# A minibinder against a GST N-terminal domain-containing protein

The target is a eukaryotic protein containing a glutathione S-transferase (GST) N-terminal domain. Its site combines helices, loops and a short stretch of strand.

Target sequence: MKAPQKVKLTYFNIEGVAEKVRLALLLTGTPFEDERIAFPQWAEMKPKTPYGQLPVMKIDDGEEFAQSGAMLRWAGRLGDSSLYPVEDAKKVMEIEEVLGLCDDLSKAWGPALYISMAPQNFGYPPEFSKTDEGKAKVKELREKFVAEKLPDLMKYFGSKLKKHGGDKFLCGDKPTIADLTAVPLFRNFQKGHIDFVPKDCLDKYEDICAYIKRFMELPPVAEWYASKA

Starting minibinder, 84 residues: GSMSMKEAIEEGEKELKEKFKDDPLKFEVAFDLFKKFLRIVGALAGVNVDNENEESPIYQSAFDFLLLNLDKEESLSDYVPDII

The predicted pose of the binder on its target:
């Protein structure tokens, strides 16, 4: 695959679903414009985007692409293609399997996360989260996820690490786009920004915590996050 | 520009109290949503949300977005799923 001369990625000034794409471009050594828009700009920009969504990406002044998963897979093939080695069908299937586990996590967690911010998307009135019933529902959903779903998910990701010796990455000795997706998702549980989700809720999964640290200590990754501080 | 989370909460409270001075329930709902929004976007922008005095452009961006909604019929909740 030919290296692009110009890549522009547009998202908000947050990690979100764009972070995995930024990491892929970074780790493949692909220069890119990391365009971060302010929230007030979104209303005017939204109807100009392909699907009314961010992120969007332009390659070599070409058409604008959407869907962070497509961008991730495209970017993972750049450089030496080690992030997404499409010539190795078995490795690609393993990477896609782990990406599926990431999707499972996001789908299981989404309602518990977003019901307090957008209750109308879950069939509740806008004021629901301020009511005693709404607060109790949010607590129930989040605590149940942490107590029941999270342990199973951590076990599944841990078994992927163990398949590769336990001291490397989810799909082998080198990072792949699966790691670029999983690590930001895991770190969101450690930030302490979500009621009823203790910032130490991952601490008992020692293999997962060691894995996160191992990824974050990769020199280009560490430099990336230090430059954002 | 840049604000701390504390500054954005204080200025947002003032603006929302004035907008909803005749509707205390709407004020409480809007203010609660704004505070949750700040905490989430701060964390996703890499801010230590336990330090309410840490300044970030993300809080200024969120406050400017609140002001935009005050001038229009749209509400912050209409854009939360698209932003987060």

The binder's helix 2 runs past target residues Glu127, Met117 and His193. Helix 3 lies against target Phe39 and Pro40, and helix 4 reaches target Trp42 and Lys46. All structures and binding outcomes here are computed predictions, not measurements. Each design makes one replacement in the baseline, the best binder up to that point.

## Helices 2 and 4

The first design changes binder arginine 39 to glutamate. In helix 2, the arginine hydrogen-bonds to the backbone of target Gly192 and rests against His193. Carrying this replacement, the binder is predicted to attach much less firmly. Glu39 keeps neither contact and sits near target Asp195, so repulsion between the two negative charges is a likely cause.

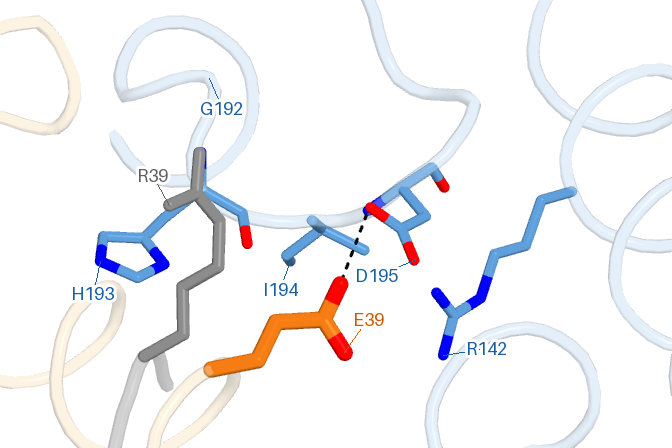
Arginine 39 to glutamate, with the old side chain in gray, the new one in orange, and target residues including Gly192, His193 and Asp195 in blue. Dashes in these pictures mark polar contacts in a single prediction; the description keeps to bonds found in a majority of the models.

In helix 4, the next design changes proline 81 to histidine. The proline only grazes target Ala118 and Asn121. The thing to know about this replacement is that it strengthens the predicted interaction, and it enters the baseline. His81 lies against target Tyr114 and Ala118, while contacts shift elsewhere, including a new one between binder Leu25 and target Glu127. The larger ring probably covers surface that proline cannot reach.

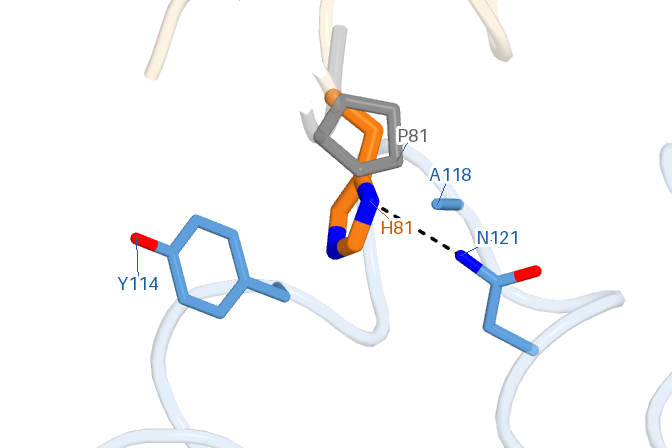
Proline 81 to histidine, with target Tyr114, Ala118 and Asn121.

Changing alanine 30 to glutamine alters a helix 2 position with no lasting target contact. The modeled complex suggests that this tightens binding, so the baseline now carries Gln30 and His81. The glutamine has no stable target partner either, although binder Val80 now meets target Tyr114 and Met117. The effect may be indirect, since contacts at position 30 do not explain it.

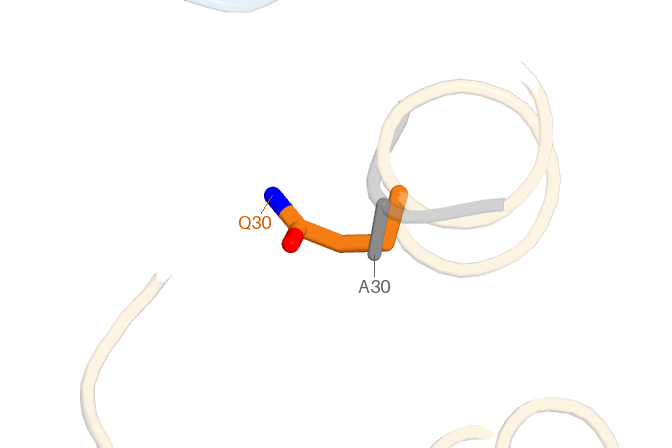
Alanine 30 to glutamine, with no target residue near enough to draw.

Further along helix 2, a design changes leucine 44 to arginine. The leucine touches target Ile14, and its backbone hydrogen-bonds to that of Glu15. The replacement makes predicted binding weaker and is dropped. Arg44 retains both contacts, but binder His81 loses its hold on target Asn121. A charged group may be a poorer neighbor for the nonpolar Ile14.

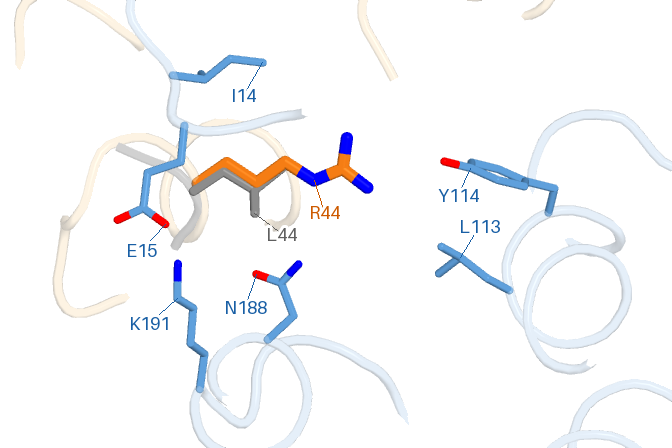
Leucine 44 to arginine, with target residues including Ile14, Glu15 and Lys191.

Replacing helix 4 aspartate 82 with tryptophan removes a residue that packs against and hydrogen-bonds to target Trp42 and forms a salt bridge with Lys46. Against the baseline, this variant loses heavily on predicted affinity. Trp82 touches target Phe12 and Trp42 and makes a backbone hydrogen bond to Tyr11. These contacts apparently cannot make up for the aspartate's polar interactions.

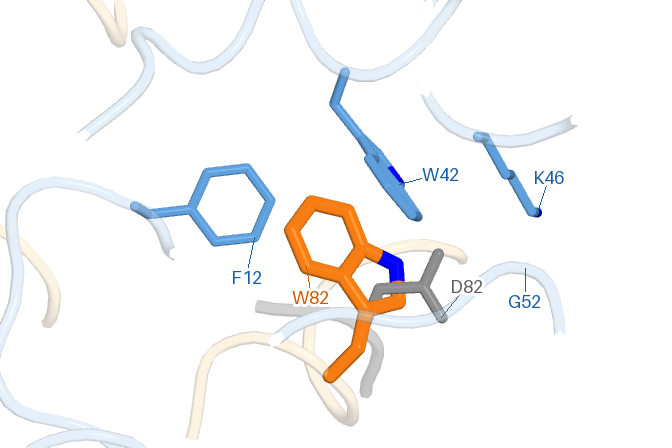
Aspartate 82 to tryptophan, with target Phe12, Trp42, Lys46 and Gly52.

Another design changes arginine 39 to lysine, again at the contact with target Gly192 and His193. As a result, little or no predicted affinity is gained or lost, and the baseline keeps arginine. Lys39 still leans on His193 but lacks the bond to Gly192. Taken with the glutamate design, this suggests that charge matters more here than that hydrogen bond.

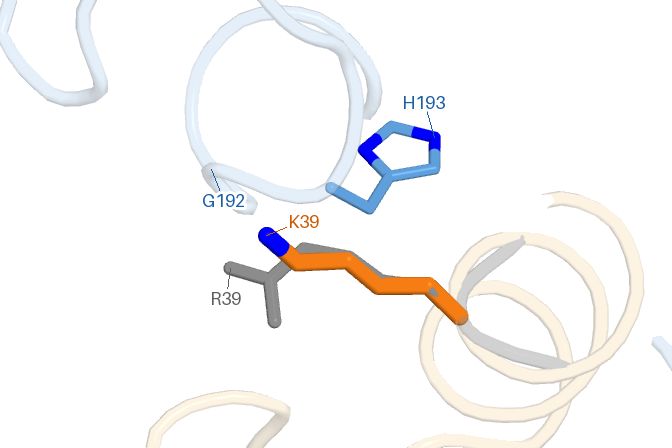
Arginine 39 to lysine, with target Gly192 and His193.

## Helices 3 and 4

In helix 3, a design changes serine 61 to aspartate. The serine sits against target Ala38 and Phe39 and hydrogen-bonds to the Phe39 backbone. Carrying aspartate, the binder is expected to attach less firmly, so serine stays. Asp61 makes the same contacts, which leaves the loss unexplained, though partly burying a charge could be costly.

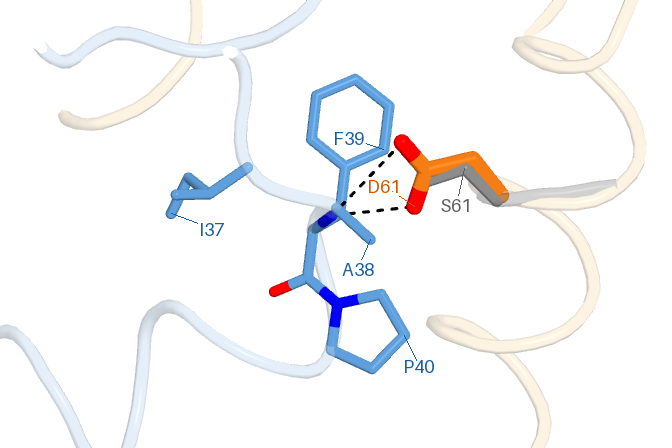
Serine 61 to aspartate, with target Ile37, Ala38, Phe39 and Pro40.

Next comes valine 80 to glycine, where helix 4 meets target Tyr114 and Met117. The main point about this replacement is that it greatly weakens the predicted interaction. Gly80 holds no lasting contact, and binder Ile40 also parts from target Met117. Glycine removes nonpolar surface and favors a flexible backbone, and either effect could contribute.

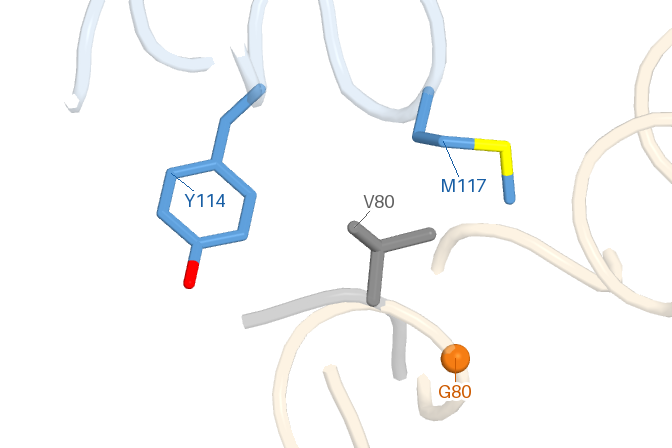
Valine 80 to glycine, with target Tyr114 and Met117.

Changing aspartate 82 to threonine revisits the partner of target Trp42 and Lys46. The modeled complex suggests looser binding than with the baseline. Thr82 keeps a hydrogen bond to Trp42 but cannot form the salt bridge. Both replacements here lose that bridge, which points to the value of the negative charge. The surviving hydrogen bond may be why threonine costs less than tryptophan.

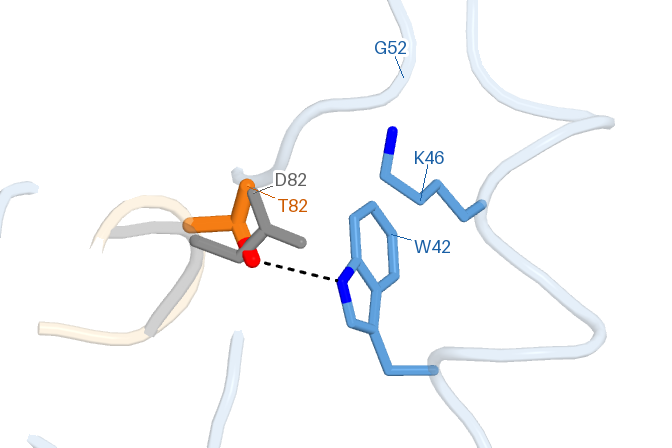
Aspartate 82 to threonine, with target Trp42, Lys46 and Gly52.

Back in helix 3, a design changes isoleucine 58 to threonine. The isoleucine touches target Asn13, Ile14 and Phe39. The replacement makes predicted binding essentially no different and is not adopted. Thr58 reaches only Phe39, suggesting that this position's contacts with Asn13 and Ile14 add little.

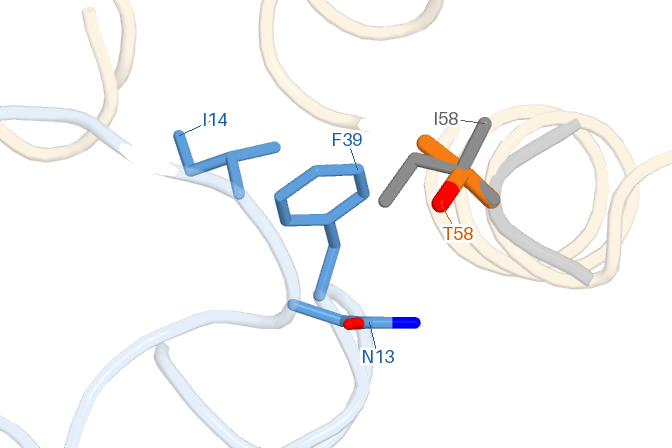
Isoleucine 58 to threonine, with target Asn13, Ile14 and Phe39.

## The target surface from Tyr114 to Lys130

In helix 2, a design changes valine 29 to isoleucine. The valine lies against target Glu127 and Lys130. Against the baseline, the variant roughly ties on predicted affinity, and valine is retained. Ile29 touches only Glu127, and binder Leu25 loses its contact with that glutamate. A similar branched, nonpolar side chain seems to serve despite these shifts.

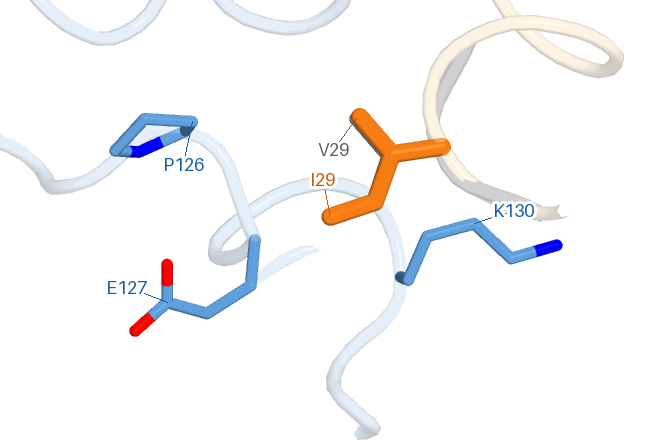
Valine 29 to isoleucine, with target Pro126, Glu127 and Lys130.

The following design changes histidine 81 to serine. In the current baseline, the histidine rests on target Tyr114 and Asn121 and hydrogen-bonds to the latter. As a result of the replacement, predicted affinity is lost. Ser81 merely brushes target Ala118 and Asn121, much as proline does, which supports the idea that this position needs reach.

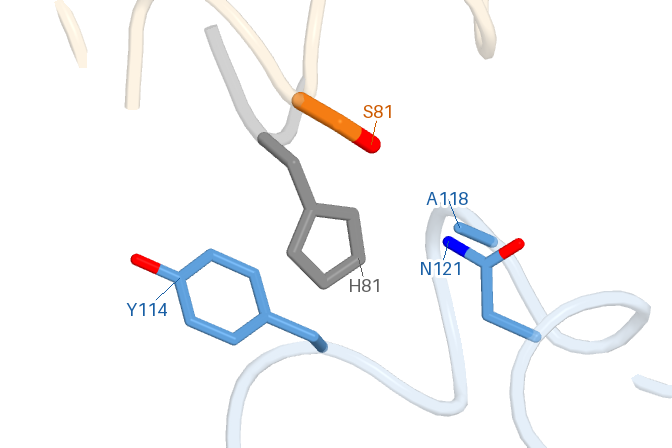
Histidine 81 to serine, with target Tyr114, Ala118 and Asn121.

Changing valine 29 to glutamine returns to the contact with target Glu127 and Lys130. Carrying glutamine, the binder is predicted to hold on far less firmly. Gln29 touches only Glu127, but so does isoleucine, so losing Lys130 cannot alone explain the drop. Binder Ser77 also loses a hydrogen bond to target Gln120, and binder Val80 leaves target Tyr114. A flexible polar side chain here may disturb how the binder seats.

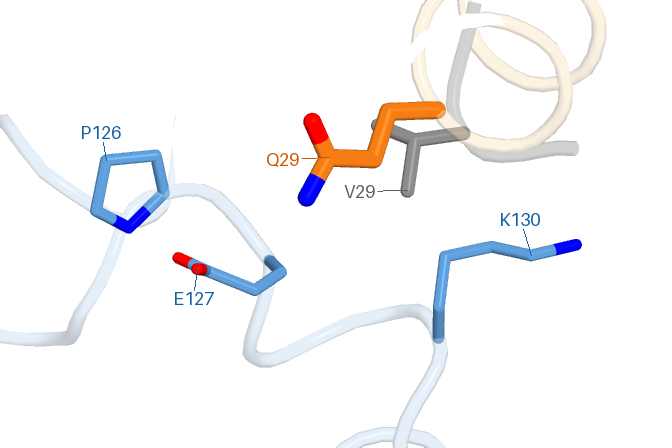
Valine 29 to glutamine, with target Pro126, Glu127 and Lys130.

## Helices 2 and 3

Another helix 2 design changes alanine 43 to leucine. The alanine sits against target Lys191 and His193, with a backbone hydrogen bond to Lys191. What matters about this replacement is that it sharply weakens the predicted interaction. The variant cannot be placed reliably on the target, so its contacts are unknown. Leucine is plausibly too large for the space.

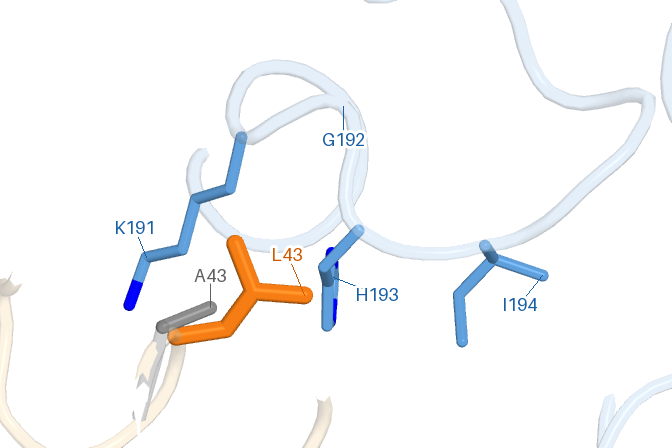
Alanine 43 to leucine, laid onto the earlier design's pose, with target Lys191, Gly192, His193 and Ile194.

In helix 3, a design changes alanine 62 to aspartate, at a point of contact with target Phe39. The replacement makes predicted binding much weaker. No dependable bound arrangement emerges, but a carboxylate is probably a poor substitute for a methyl group beside an aromatic ring.

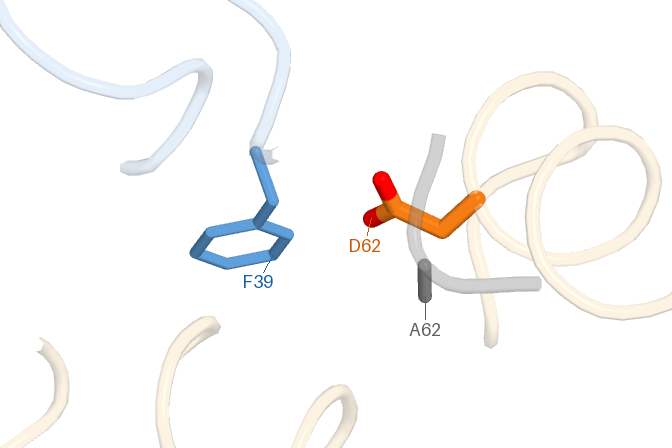
Alanine 62 to aspartate, with target Phe39.

Changing leucine 25 to serine alters a helix 2 residue that leans on target Glu127. Against the baseline, this variant loses on computed affinity. Ser25 has no persistent target contact, and binder Ser61 stops packing against target Phe39. Serine is likely too short to reach the glutamate, though the Ile29 design loses that contact without a clear cost, so serine's weaker preference for helices may also matter.

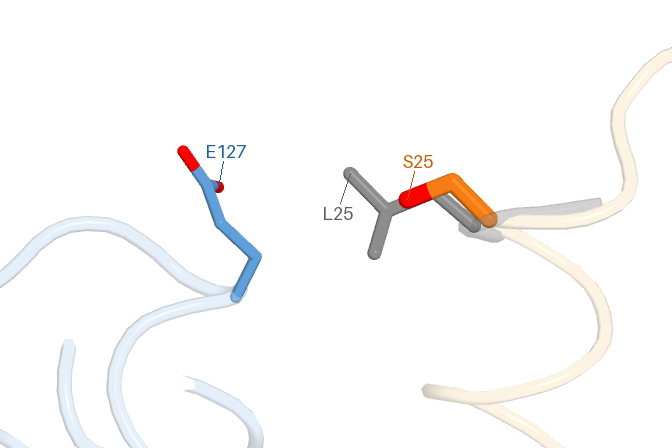
Leucine 25 to serine, with target Glu127.

The next design changes serine 61 to proline, where the serine touches target Ala38 and Phe39 and bonds to the latter's backbone. As a result, a great deal of predicted affinity is lost. How the variant would sit on the target is uncertain. Proline has neither a hydroxyl nor a backbone amide hydrogen to donate, and it may also distort helix 3.

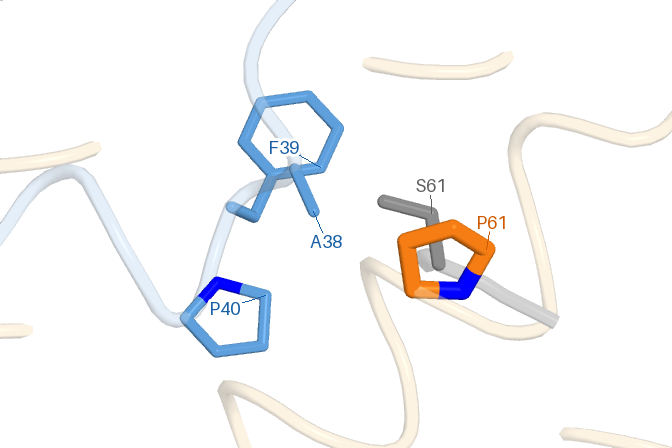
Serine 61 to proline, with target Ala38, Phe39 and Pro40.

In helix 2, a design changes valine 41 to phenylalanine. The valine rests against target Phe39. Carrying this replacement, the binder is expected to attach much less firmly. Phe41 reaches target Ile14 as well as Phe39, but contacts rearrange elsewhere: binder Lys36, Ile40 and Ser61 lose their packing against target Met117, Ile194 and Phe39, respectively. The ring probably crowds a region that already fits closely.

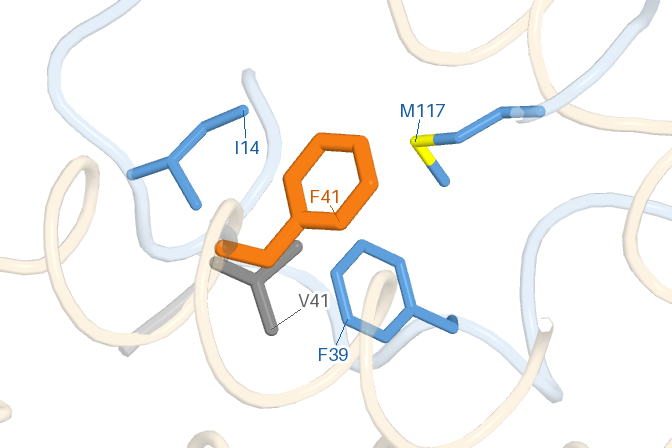
Valine 41 to phenylalanine, with target Ile14, Phe39 and Met117.

## The whole interface

The best design carries proline 81 to histidine and alanine 30 to glutamine, and its predicted binding is far better than that of the starting binder.

Final sequence: GSMSMKEAIEEGEKELKEKFKDDPLKFEVQFDLFKKFLRIVGALAGVNVDNENEESPIYQSAFDFLLLNLDKEESLSDYVHDII

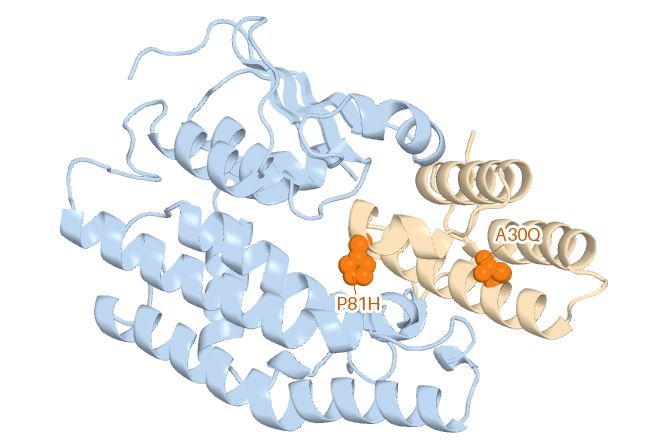
The final complex, with the target in pale blue, the binder in pale orange, and the changed side chains, Gln30 and His81, as orange spheres.

The predictions favor a close, largely nonpolar fit around target Phe39, supplied by binder Phe37, Val41, Ile58, Ala62, Phe65 and Ile83, with Ser61 bonding to the target backbone. Threonine is tolerated at position 58, while positions 37, 65 and 83 are untested. Along the target surface from Tyr114 to Lys130, they favor nonpolar side chains at binder positions 25, 29 and 80, and a histidine at 81 that can both pack and hydrogen-bond. Glutamine is preferred to alanine at 30 for reasons that remain unclear.

The favored charges are a negative one at binder position 82, opposite target Lys46, and a positive one, arginine or lysine, at 39. On the same predicted evidence, a binder should avoid bulk at 41 and 43, acidic side chains at 39, 61 and 62, arginine in place of Leu44, proline at 61 and glycine at 80.